Student: The target is proteasome subunit beta, with this sequence: MQAPQLPTSQVEQPKESRFSPYQNNGGTCLALAGADFCIIAADSRLSLGYSILSRNTPKVAQLTTKTCIASSGCNADMVTLQKYLKFKIQMYLHQHGKEMSTPAVAQMLATTLYHRRFFPYYTFNIVGGLDQNGEGCVFSYDAIGCFERLKYTVSGSGHALIEPFLDNLVAYKNTDNKPTIERSCDETLELVKDIFSSAGERDIYTGDFVDIYIIDKNGTRYEQFPLKKD

The starting minibinder is: QPFDLSDSEFQFMKKMLQELVEEMAEEDLSEEEVESLVDMLYEMVSEMNLSSEQRQELIALIDQALKAYKKKRKKKKRHHH

Co-folded model of the target and the binder:
Amino acid sequence: MQAPQLPTSQVEQPKESRFSPYQNNGGTCLALAGADFCIIAADSRLSLGYSILSRNTPKVAQLTTKTCIASSGCNADMVTLQKYLKFKIQMYLHQHGKEMSTPAVAQMLATTLYHRRFFPYYTFNIVGGLDQNGEGCVFSYDAIGCFERLKYTVSGSGHALIEPFLDNLVAYKNTDNKPTIERSCDETLELVKDIFSSAGERDIYTGDFVDIYIIDKNGTRYEQFPLKKD
Amino acid sequence: QPFDLSDSEFQFMKKMLQELVEEMAEEDLSEEEVESLVDMLYEMVSEMNLSSEQRQELIALIDQALKAYKKKRKKKKRHHH
């Protein structure tokens, strides 16, 4: 009985008298913040029930040279939300002559989601990038715009599988004298690939490809990593 | 802050909206996606500090986009029976 049941009941049999506009399209989104980089990624599988509707549908989008967003939940709401954000970011660039910063994008997303709090976008968003100091940052959202800055986060169908591993491998929750938790960007990228490979073996809604954006002082680069065919 | 638009900013916003309308016509968006996007655009326009003429112009662009999408979708339905 999770967030995917807004705004309708999850019991299907009494729904003949109404149509729910929300679909749970599956998929998994992940981001990790390094000292001077951010990696944000999502699988490319679009599902409805047990059917795969698409194997190469992007859930991660670049918003600025230093900021990306990843969204899970309802794909139709994701498309609308991400297009609206891009529109607002372009207006900001025109008005101010400079790109919106990652924290500013994060605040704008929170305001945008909260504006619809009584009829929410059914999306679980992650904003990742570099802040004004060039430090990696990740922001995690609920559907109505409550958010926090984190060193890592995961959302979507693979959340329960992945989060405990990140808590152990990235946060070192059981380590009491680890003075530096430093993975290079390349090491973090390999960790992301390993995480999605593991999730793809266990979560039927995570699969096909992983779209990965790597954000550092030199800009944003993209690669796609194929998952094992299932 | 409310959107107090100069003439230059209004023309840029109008251009951006026209480009979005063209994207909607070219993309294979579902009826749900278009309705959600159009609703968001109407809300954005209603919150802006626009003259009556500016607001009417932007609303007309959004209305034209929705009508063009519905016309195109109706043709697709006739071919798919």

All structures and outcomes here are model predictions, untested by experiment.

True or false: L37T is predicted to bind less tightly than the starting design, our first template.

Tutor: True. The binder's L37, in helix 2, rests against the target's T80, while the variant cannot be placed reliably. Shorter, more polar threonine probably covers that surface less well.

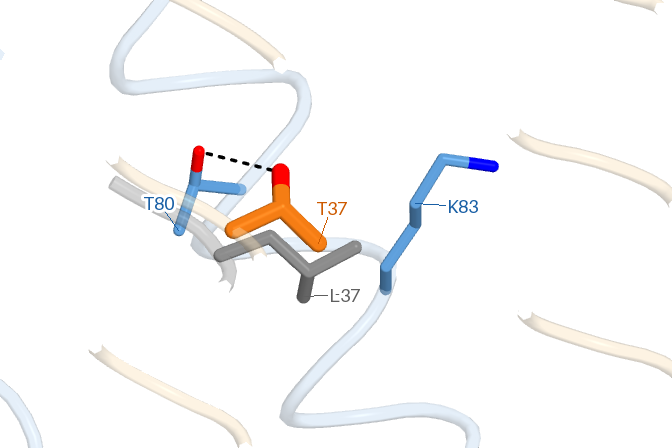
L37T near T80 and K83, with the old side chain gray, the new one orange and target residues blue. Here and below, any dashes link polar atoms that lie close in one sampled model; only those that persist from model to model count as bonds in the text.

Student: If we swap in K67A, does the predicted hold change?

Tutor: Not really, so the template stays. Neither lysine nor alanine at this helix 3 position keeps steady contact with the target.

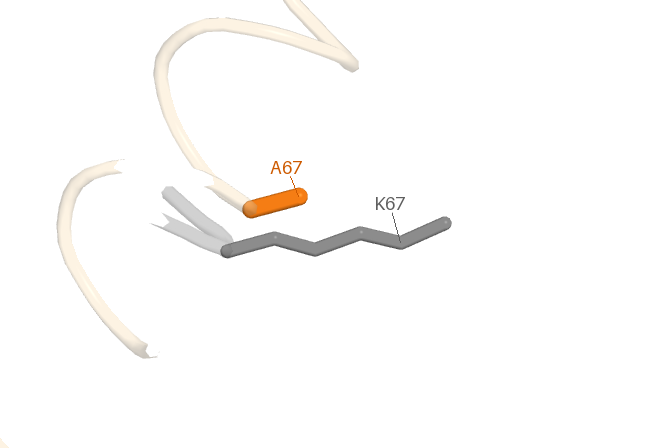
K67A, with no target residue close enough to draw.

Student: Before I order E23P, is it expected to hurt binding?

Tutor: Yes. E23, in helix 1, forms a salt bridge with the target's K83, and the variant has no dependable binding position. Proline removes the charge and tends to disrupt helices; either could matter.

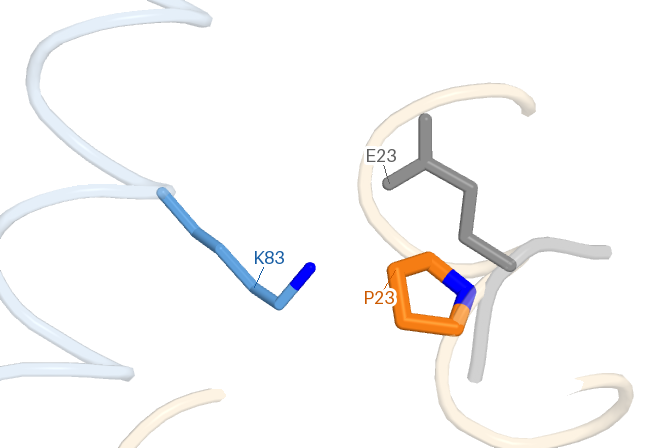
E23P laid onto the template's pose, beside target K83.

Student: True or false: M40F weakens predicted binding.

Tutor: True. M40, in helix 2, lies against the target's Y84 and Y121. With phenylalanine the docking becomes uncertain, perhaps because a rigid ring cannot adapt as methionine does.

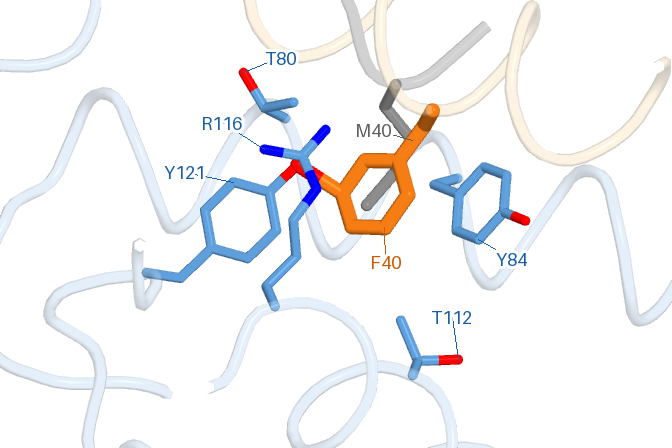
M40F among target T80, Y84 and Y121.

Student: Does S36Q change the modelled grip?

Tutor: Yes, it loosens. The small S36, in helix 2, sits against the target's T80. Glutamine leaves no reliable arrangement, which suggests room is limited.

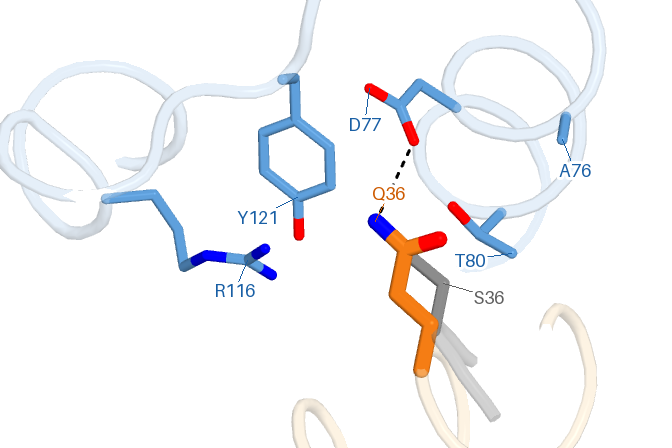
S36Q near target A76, D77 and T80.

Student: Would E47I harm predicted binding?

Tutor: Yes, and the variant's placement is uncertain. E47, in helix 2, only grazes the target's H115, so that contact alone hardly explains the loss.

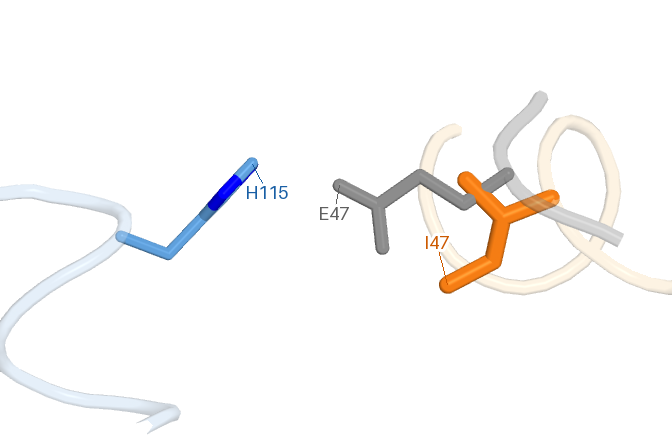
E47I beside target H115.

Student: True or false: L17F is predicted to bind less tightly.

Tutor: False; it binds far more tightly in the model and becomes the template. Both side chains meet the target's F87 from helix 1, but a ring may fit that aromatic surface better. Helix 2 contacts change too: E33 gains a hydrogen bond to the target's N75, and S36 now touches A76 and hydrogen-bonds to D77, while M40 leaves Y121. The whole binder may be seated differently.

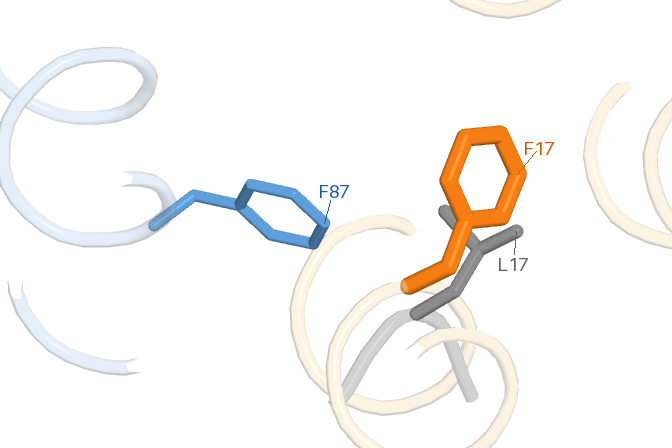
L17F beside target F87.

Student: With E9L swapped in, is the predicted hold any different?

Tutor: Yes, far weaker. E9, in helix 1, has no lasting target contact, yet leucine leaves the docking unresolved. The contacts don't explain this.

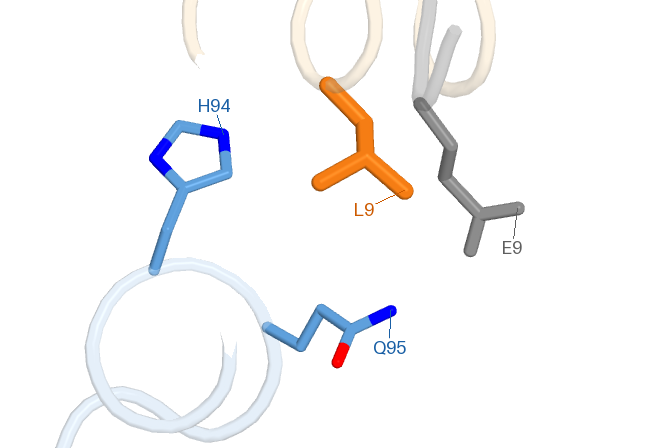
E9L near target H94 and Q95.

Student: Before E32R goes on the order sheet, is it expected to hurt?

Tutor: Yes. E32, in helix 2, just brushes the target's Q23 and A76. Arginine reaches the backbone of the target's P21 with a hydrogen bond, but a new bond doesn't guarantee a better interface, and the cost has no clear source.

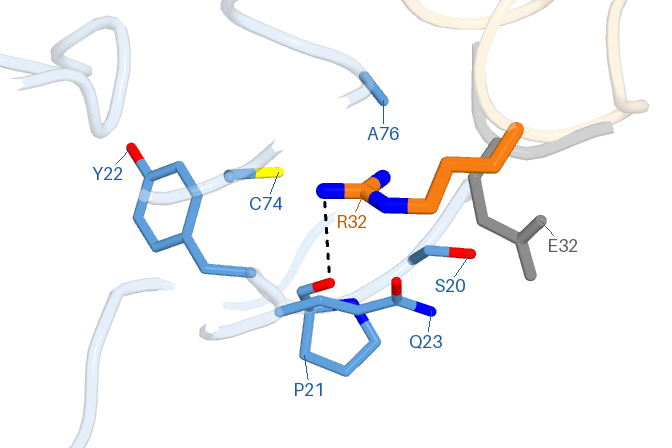
E32R near target P21, Q23 and A76.

Student: True or false: E27K lowers predicted affinity.

Tutor: True, sharply. E27, in helix 1, forms a salt bridge with the target's K83. Lysine makes no stable contact and is probably repelled. The binder's E33 also loses its bond to N75, and S36 its contact with A76.

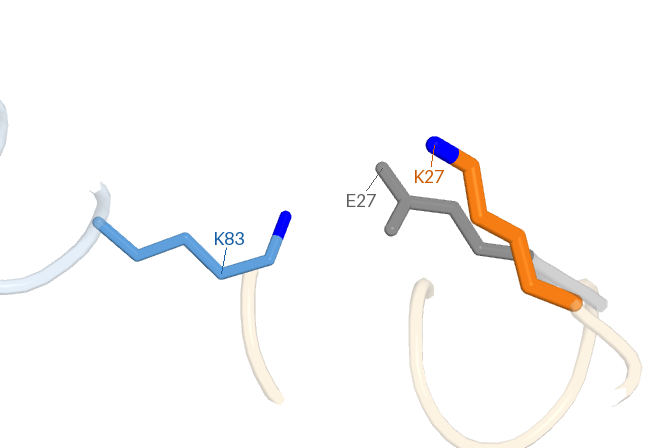
E27K beside target K83.

Student: Does S36M alter the computed hold?

Tutor: Yes, it weakens greatly. S36 nestles against the target's A76 and hydrogen-bonds to D77 and T80; with methionine, no trustworthy complex emerges. Together with glutamine, this suggests the site needs a small side chain, probably with a hydroxyl.

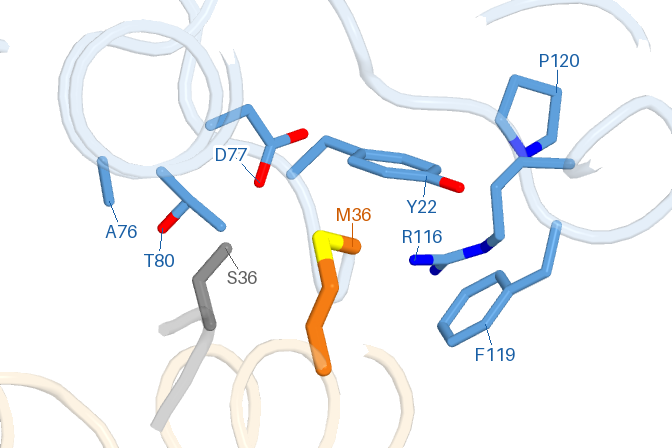
S36M near target A76, D77 and T80.

Student: Would ordering E33D cost predicted affinity?

Tutor: Yes, a great deal. E33 hydrogen-bonds to the target's N75 and lies against A76, whereas the variant cannot be placed with confidence. Aspartate keeps the charge but is a carbon shorter, so reach may matter, as may its weaker preference for helices.

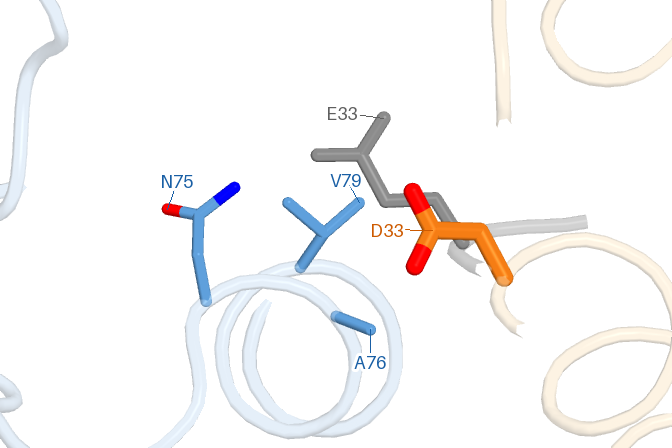
E33D near target N75, A76 and V79.

Student: True or false: E43Y is modelled to bind less tightly.

Tutor: True, by a wide margin. E43, in helix 2, forms a salt bridge with the target's R116. Tyrosine instead leans on and hydrogen-bonds to the target's H115, while the binder's E47 loses its own bond there. The S36–A76 and L37–T80 packing also goes, so the ring may unsettle the helix.

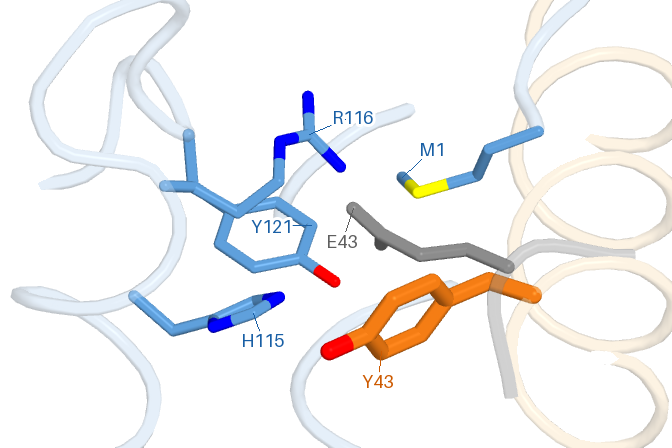
E43Y near target H115 and R116.

Student: If we swap in M16L, does the predicted grip change?

Tutor: Yes, it improves, and this is our new template, keeping L17F. M16, in helix 1, touches the target's F87 and Q90. Leucine retains both and adds M91, so its branched shape seems to fill this largely nonpolar patch better.

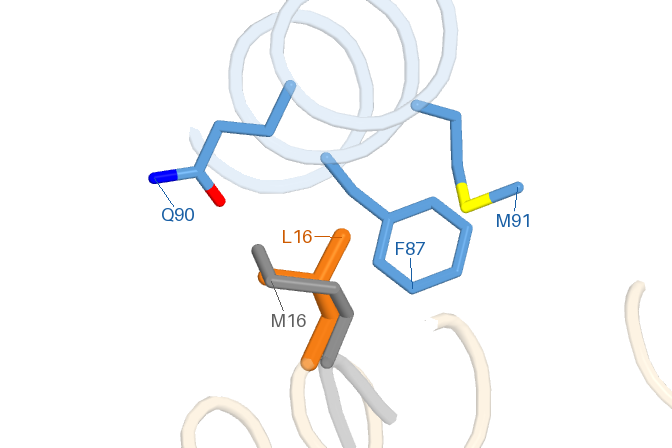
M16L against target F87, Q90 and M91.

Student: Is E47L expected to hurt binding?

Tutor: Yes, severely. In this template E47 rests on and hydrogen-bonds to the target's H115; with leucine the binding position is unclear. Isoleucine also lost ground when that contact was faint, so the position seems to prefer polarity, perhaps for more than this bond.

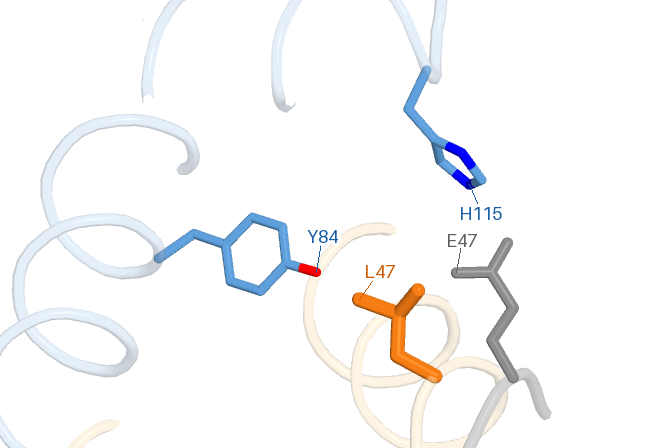
E47L laid onto the template's pose, near target Y84 and H115.

Student: True or false: L37Y reduces predicted affinity.

Tutor: True, greatly. L37 fits against the target's T80 and K83, with a backbone hydrogen bond to T80. Tyrosine yields no credible docking. Since smaller threonine also did worse, a medium, nonpolar side chain seems to fit best.

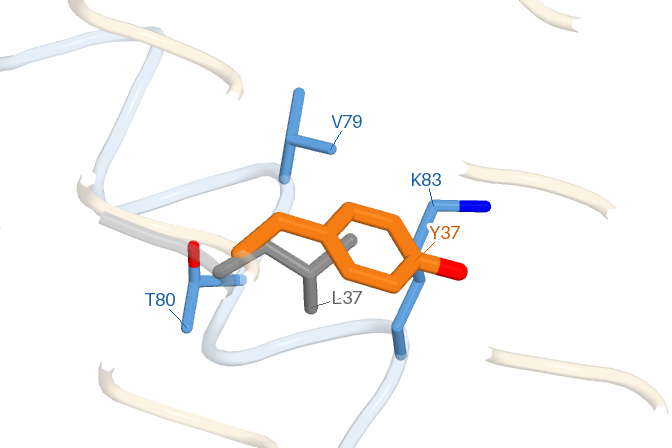
L37Y laid onto the template's pose, near target V79, T80 and K83.

Student: Does L29M change the modelled hold?

Tutor: Yes, it holds better and becomes the template. L29, in the loop between helices 1 and 2, has no persistent target contact. Longer, flexible methionine reaches the target's K83, probably along its hydrocarbon stem, and the binder's L20 gains contact with F87.

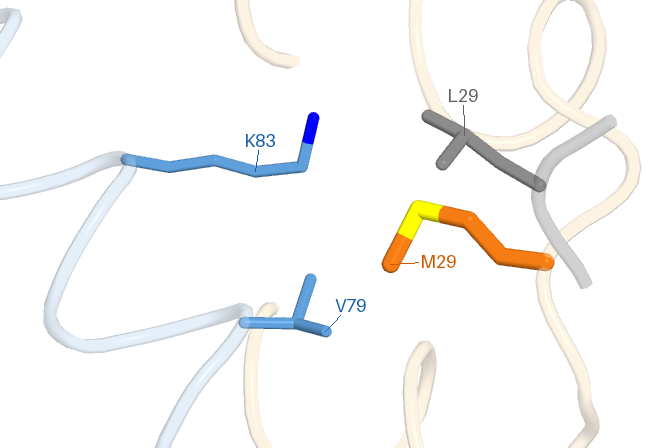
L29M near target V79 and K83.

Student: Which design is best overall?

Tutor: The one carrying L17F, M16L and L29M, predicted to bind far better than the start, with a confidently modelled interface: QPFDLSDSEFQFMKKLFQELVEEMAEEDMSEEEVESLVDMLYEMVSEMNLSSEQRQELIALIDQALKAYKKKRKKKKRHHH

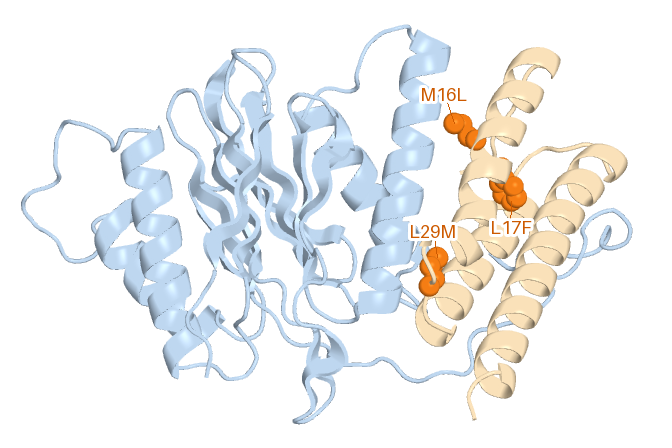
The final complex, with the target pale blue, the binder pale orange and side chains that differ from the start as orange spheres.

Student: What does this target want from a binder?

Tutor: The predictions favor nonpolar packing around the target's F87 and M91, with binder L16 and aromatic F17 supported by F12, M13, L20 and M44. They favor acidic binder residues at 23 and 27 for the target's K83, with methionine at 29 alongside.

On binder helix 2, they favor glutamate at 33 for N75, small serine at 36 for D77 and T80, leucine at 37 for T80, and flexible methionine at 40 for Y84. Glutamates at 43 and 47 suit the target's R116 and H115.

They disfavor proline at binder position 23, positive charge at 27 or 32, a shorter acid at 33, bulk at 36, threonine at 37, rings at 37, 40 or 43, and greasy replacements at 9 or 47.